Scientist: The target is a CAP-Gly domain-containing protein from Bilateria: MGKYNPEEAARREAEKKREEEEEENAVKKIAVNDRCLVSVPGQPVRKGQVMYVGKTEFKPGWWVGIKYDEPMGKNDGTVAGKQYFSCAPKYGGFVKPIHVEVGDFPEDDDLGLDDEL

The starting nanobody, numbered sequentially along its chain, is: QVQLVESGGGLVQAGDSLTLSCAASGRTSSIYFVGWFRQHPGKEREFVASIIWGGTIKYYADSVKGRFTISRDDVKNMVYLQMNSLKPEDTAVYYCAALTGGGYLRNPEDYSYWGQGTQVTVSS

The two are predicted to dock like this:
């Protein structure tokens, strides 16, 4: 059992407020149908399309639902029986807005076209 | 198709600061991340820091958090590594590298383009 430290509690509260502001600022830049690059620590960098932005029933805070261009997700847009969007199995995932960069990230051109050249 | 050139290495004393620069040219629109790696004598390259190309997302190795800062200049296509509070164990050849496809940010084998390296030596 640790002792209460008011100076440490104040530092933690300030850090929490900073993180919440960061999340709110990040989510303002993200819209459904945006192309994006997703970089979650410990996972490969992947491209996809934003399919959902909002609150969820499975965890608090803002969440971004992504349809990845390859089957590198965990779901099909449904989590714990609630559908947030629809995609093929393993193409969907949910990530925190701070890991999402929207921008000019088009799908790779038709694989057949690149292979033909 | 991406060329990277490092500069700014040198000999400094423990506690000093140093800024490394990485100039990117060629098909820079294909870059997802630019990363800094370092290679200690007799060891393999290890991840130091990375920054998303065209954005603000950054990652750091635990050993450099709070001491090193990665940044970029979009107009000049430059990525910088500001190294503060340098220690002798930071002595290494530092490389910048470009991730242009899906892959792990911390895995040097996933980076397709590499600079020539710049030596940083920190004397005690």
């Amino acid at each position: 059992m640790g002792k209460y430290n008011p100076e440490e509690a104040a530092r933690r509260e300030a850090e929490k407020k900073r993180e919440e502001e960061e999340e709110e600022n990040a989510v303002k830049k993200i819209a459904v149908n945006d192309r994006c690059l997703v970089s979650v620590p410990g996972q490969p960098v992947r491209k996809g399309q934003v399919m959902y932005v909002g609150k969820t029933e499975f965890k608090p805070g803002w969440w971004v639902g992504i349809k990845y261009d390859e089957p590198m997700g965990k779901n099909d847009g449904t989590v714990a029986g609630k559908q947030y969007f629809s995609c093929a199995p393993k193409y969907g995932g949910f990530v925190k807005p701070i890991h999402v960069e929207v921008g000019d990230f088009p799908e790779d051109d038709d694989l057949g076209l690149d292979d033909e050249l | 198709q991406v060329q990277l050139v490092e500069s700014g290495g040198g000999l400094v004393q423990a506690g000093d600061s140093l800024t490394l620069s990485c100039a990117a040219s060629g098909r820079t629109s294909s870059i997802y991340f630019v990363g800094w790696f370092r290679q200690h004598p007799g060891k393999e390259r290890e991840f130091v820091a990375s920054i998303i190309w065209g954005g603000t997302i950054k990652y750091y190795a635990d050993s450099v958090k709070g001491r090193f800062t990665i940044s970029r200049d979009d107009v000049k296509n430059m990525v910088y590594l500001q190294m503060n509070s340098l220690k002798p164990e930071d002595t290494a050849v530092y490389y910048c590298a470009a991730l242009t496809g899906g892959g792990y940010l911390r895995n040097p084998e996933d980076y397709s383009y590499w600079g020539q390296g710049t030596q940083v030596t920190v004397s005690s």

Colleague: The structures and binding changes all come from a computational model, not from measurements.

Scientist: What happens to binding if we go with Ile52Leu in the binder's CDR2?

Colleague: It's predicted to get weaker, so the starting design remains the incumbent. Leucine moves the side chain's branch point outward, but neither design has a reliable pose, so contacts can't explain the loss.

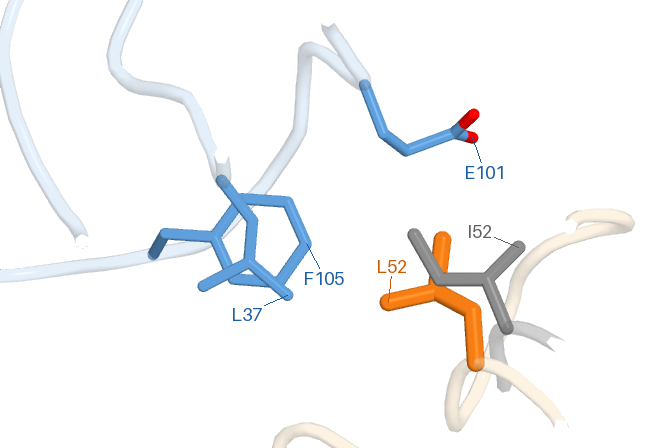
Ile52Leu near the target's Leu37, Glu101 and Phe105, with the old side chain gray, the new one orange and target residues blue. These views use one predicted model apiece and draw its polar contacts as dashes; the text counts only contacts that most of the models share.

Scientist: Evaluate Thr56Ser in CDR2 with Gly103Met in CDR3: better binder, worse binder, or equivalent?

Colleague: Worse, by prediction. One mutation removes a methyl group and the other adds a long side chain. The pose stays uncertain, and neither can be blamed alone.

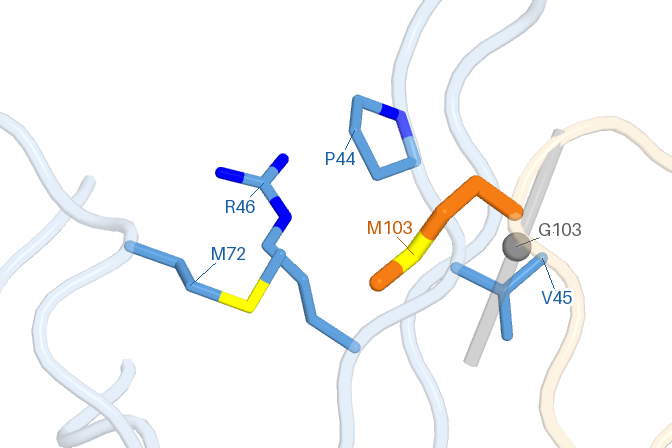
Gly103Met beside the target's Pro44, Val45, Arg46 and Met72.

Scientist: Assess whether Gly102Pro in CDR3 damages binding.

Colleague: It doesn't; predicted binding improves greatly, and this becomes the incumbent. A credible pose now emerges, with the proline against the target's Met72. Its ring suits that nonpolar partner and may also hold the loop in a useful shape.

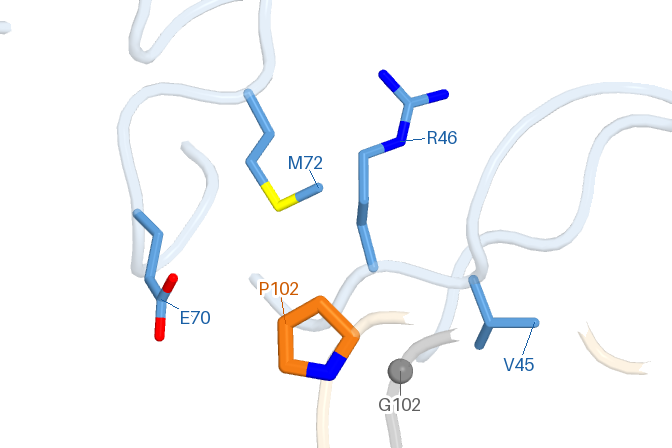
Gly102Pro with the target's Val45, Arg46, Glu70 and Met72.

Scientist: Does Tyr104Ile with Leu105Phe, both in CDR3, retain, exceed or fall short of the incumbent's binding?

Colleague: It exceeds it in the model, and both mutations carry forward. Tyr104 lies along the target's Gly42, Gln43 and Pro44, whereas isoleucine meets only Pro44. Leu105 touches the target's Val45, and phenylalanine also reaches Pro41. Elsewhere, the binder's Tyr32, Phe33 and Tyr59 gain contact with the target's Asp108, Leu37 and Pro41, respectively. The ring may cover this nonpolar patch better, though the mutations' effects can't be separated here.

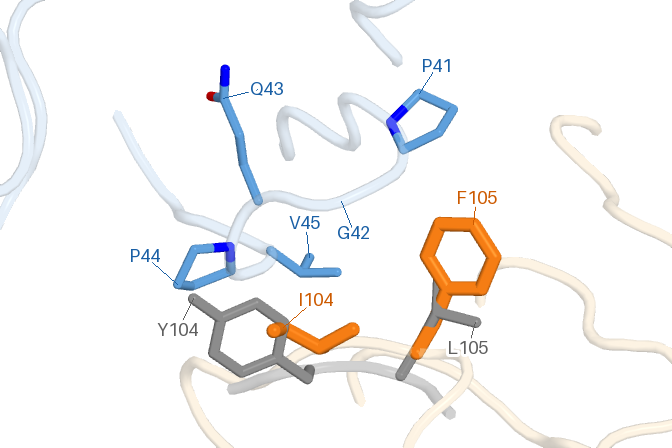
Tyr104Ile and Leu105Phe along the target's Pro41 to Val45.

Scientist: How's binding affected by Arg106Ala in CDR3?

Colleague: It isn't really, according to the prediction, so the incumbent stays. Neither residue keeps a lasting contact with the target, which probably explains why the positive charge is dispensable.

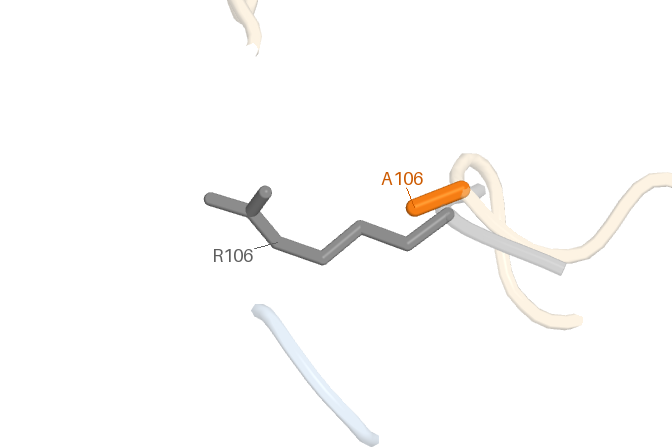
Arg106Ala, with no target residue close enough to be drawn.

Scientist: What happens if we go with Tyr59Leu in CDR2?

Colleague: Predicted binding gets much weaker. Tyrosine hydrogen-bonds to the target's Ser39, including its backbone, and rests against Ser39 and Pro41. Leucine has neither the hydroxyl nor the flat ring, and the pose becomes unreliable. That suggests Tyr59 is an anchor, so it stays.

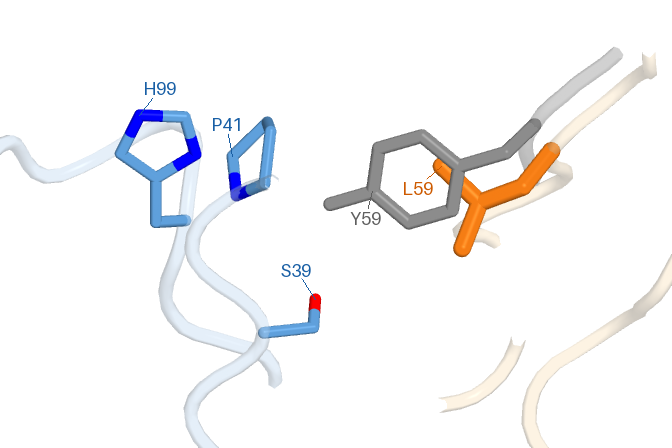
Tyr59Leu facing the target's Ser39, Pro41 and His99.

Scientist: Is Gly55Ala in CDR2 better, worse or equivalent?

Colleague: Equivalent in the model, and it isn't adopted. Both residues only graze the target's Glu101. The binder's Trp53 and Thr56 gain contact with the target's Phe105 and Glu101, while its Phe33, Ile57 and Leu99 lose their packing against Leu37, Glu101 and Val45, respectively. A methyl group seems to fit, with no net benefit.

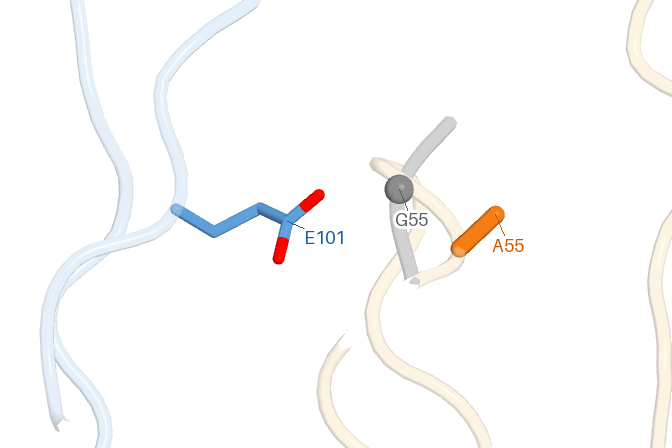
Gly55Ala next to the target's Glu101.

Scientist: Assess whether Gly103Val in CDR3 damages binding.

Colleague: It does; predicted binding suffers badly, so glycine stays. The backbone-to-backbone hydrogen bond with the target's Val45 survives, but the binder's Leu99 loses contact with that valine. This hardly accounts for so large a drop. A side chain may crowd or strain the loop, which would also fit the earlier variant containing Gly103Met.

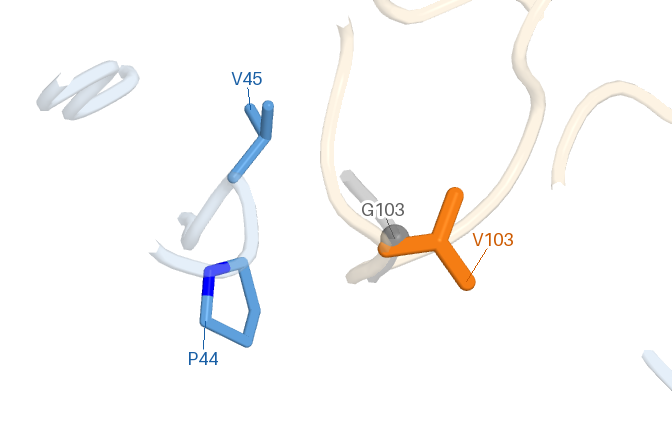
Gly103Val beside the target's Pro44 and Val45.

Scientist: Determine whether Gly55Glu retains, exceeds or falls short of the incumbent's binding.

Colleague: It's predicted to fall far short. Glycine sits just within reach of the target's Glu101, and with glutamate there is no dependable pose. Since alanine is tolerated, the likely trouble is greater bulk or repulsion between the two acids.

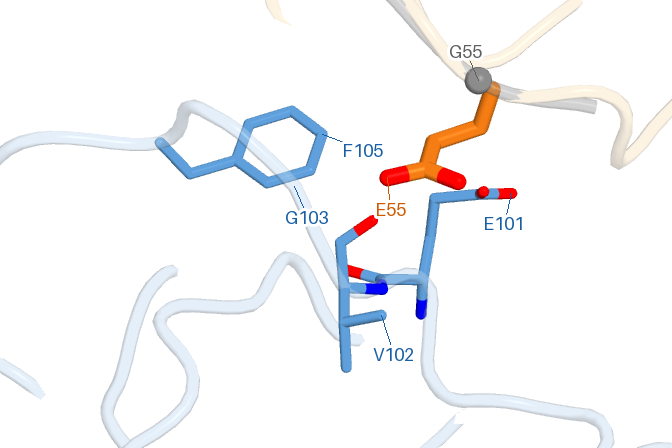
Gly55Glu laid onto the earlier design's pose, with the target's Glu101, Val102, Gly103 and Phe105.

Scientist: How's binding affected by Phe105Met in the binder's CDR3?

Colleague: Negatively, the model says, so phenylalanine stays. Its ring covers the target's Pro41 and Val45, while methionine only brushes Val45. The binder's Thr56 also loses a hydrogen bond to the target's Glu101. A flexible nonpolar chain seems a poor substitute for a broad, rigid ring.

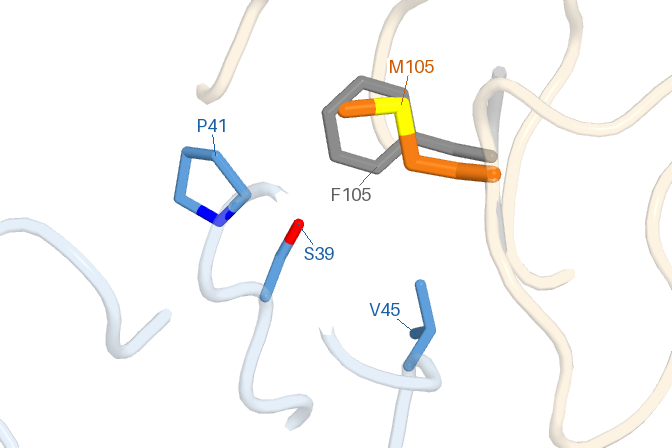
The binder's Phe105Met near the target's Ser39, Pro41 and Val45.

Scientist: What happens if we go with Phe33Gln in CDR1 plus Phe105Leu in CDR3?

Colleague: Binding is expected to get much weaker, and neither is kept. Phe33 sits against the target's Leu37, Ser39 and Val45, but glutamine offers just a hydrogen bond to Ser39. Leu105 merely skims the target's Ser39 to Pro41, Gln43 and Val45. The binder's Ile52 gains contact with Ser39, and its Tyr59 trades a hydrogen bond to Ser39 for one to the target's His99. Lost nonpolar packing is a plausible cause, but either mutation could be responsible.

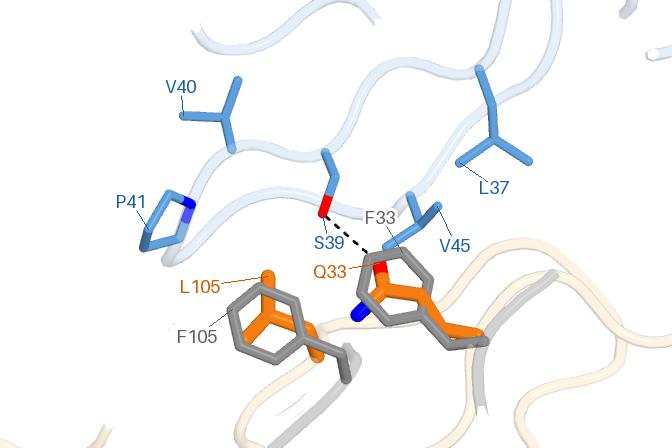
The binder's Phe33Gln and Phe105Leu with the target's Leu37, Ser39, Val40, Pro41 and Val45.

Scientist: Evaluate Ile52Val: better, worse or equivalent?

Colleague: A better predicted binder, and the new incumbent. Both residues nestle against the target's Leu37, Glu101 and Phe105, so the contacts don't explain the gain. Valine is smaller but still branches next to the backbone. The site may prefer that compact shape, consistent with leucine's poorer showing in the starting design.

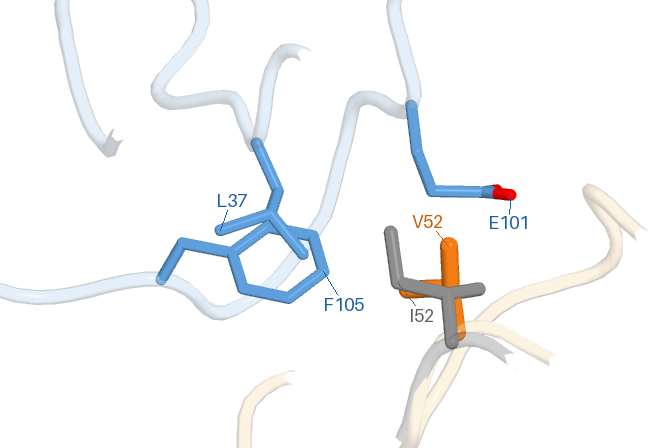
Ile52Val against the target's Leu37, Glu101 and Phe105.

Scientist: Assess whether Gly54Ala in CDR2 damages binding.

Colleague: It doesn't; modelled binding is stable. Glycine scarcely reaches the target's Phe105, while alanine makes firmer contact. That small addition apparently counts for little, and the incumbent stands.

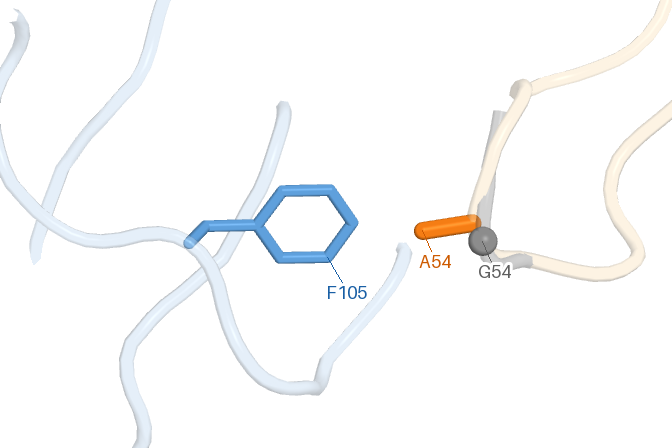
Gly54Ala beside the target's Phe105.

Scientist: Does Tyr32Trp in CDR1 retain, exceed or fall short of the incumbent's binding?

Colleague: It's predicted to retain it, so tyrosine stays. Both rings contact the target's Leu37, Val45 and Lys47. Tryptophan adds Arg46 but gives up tyrosine's packing and hydrogen bond with Asp108, while the binder's Ile104 picks up the target's Pro44. The gains and losses may cancel.

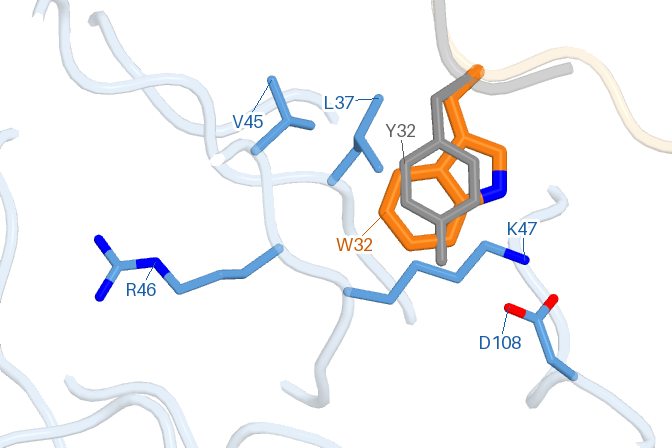
Tyr32Trp with the target's Leu37, Val45, Arg46, Lys47 and Asp108.

Scientist: How's binding affected by Phe33Met?

Colleague: Positively in the model, and it's carried forward. Methionine keeps phenylalanine's contacts with the target's Ser39 and Val45 but drops Leu37, and the binder's Tyr59 now leans on the target's His99. A slimmer side chain that is still nonpolar, unlike glutamine, may let its neighbors settle more closely.

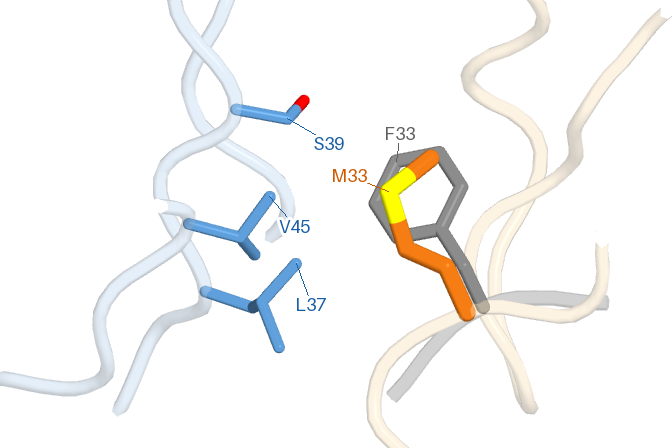
Phe33Met near the target's Leu37, Ser39 and Val45.

Scientist: Which design is best overall?

Colleague: The one combining Phe33Met, Ile52Val, Gly102Pro, Tyr104Ile and Leu105Phe. It has a confidently modelled interface and is predicted to bind far better than the start.

Its sequence is: QVQLVESGGGLVQAGDSLTLSCAASGRTSSIYMVGWFRQHPGKEREFVASIVWGGTIKYYADSVKGRFTISRDDVKNMVYLQMNSLKPEDTAVYYCAALTGPGIFRNPEDYSYWGQGTQVTVSS

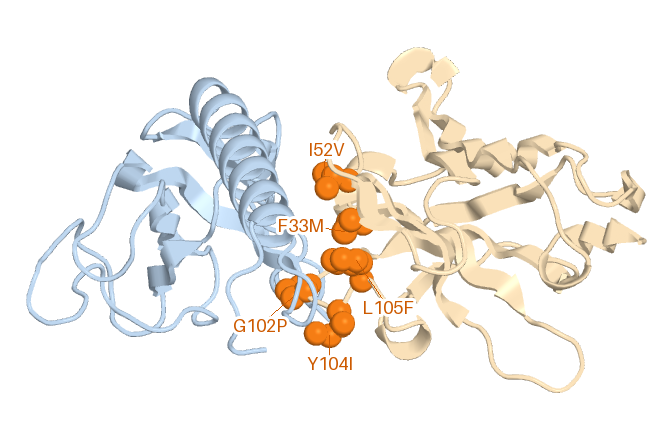
The final complex, with the target pale blue, the binder pale orange and side chains that differ from the start as orange spheres.

Scientist: So what does this target want from a binder?

Colleague: The predictions favor nonpolar cover over the target's Leu37, Pro41 and Val45, supported by hydrogen bonds. In CDR3, that means proline at 102 against the target's Met72, glycine at 103 bonding to Val45's backbone, and phenylalanine at 105 over Ser39, Pro41 and Val45. The binder's Leu99 and Ile104 contact Val45 and Gly42, though neither is tested alone.

In CDR2, they favor compact valine at 52 and tyrosine at 59, which hydrogen-bonds to the target's Ser39 and His99, while the binder's Thr56 and Ile57 bond to Glu101. In CDR1, they favor methionine at 33 and accept tyrosine or tryptophan at 32. The binder's Arg27 also forms a salt bridge with the target's Asp109, whose importance is untested.

Alanine at binder positions 54, 55 or 106 makes little predicted difference. The model argues against leucine at 52, glutamate at 55, valine at 103, and giving up the aromatic ring at 59 or 105.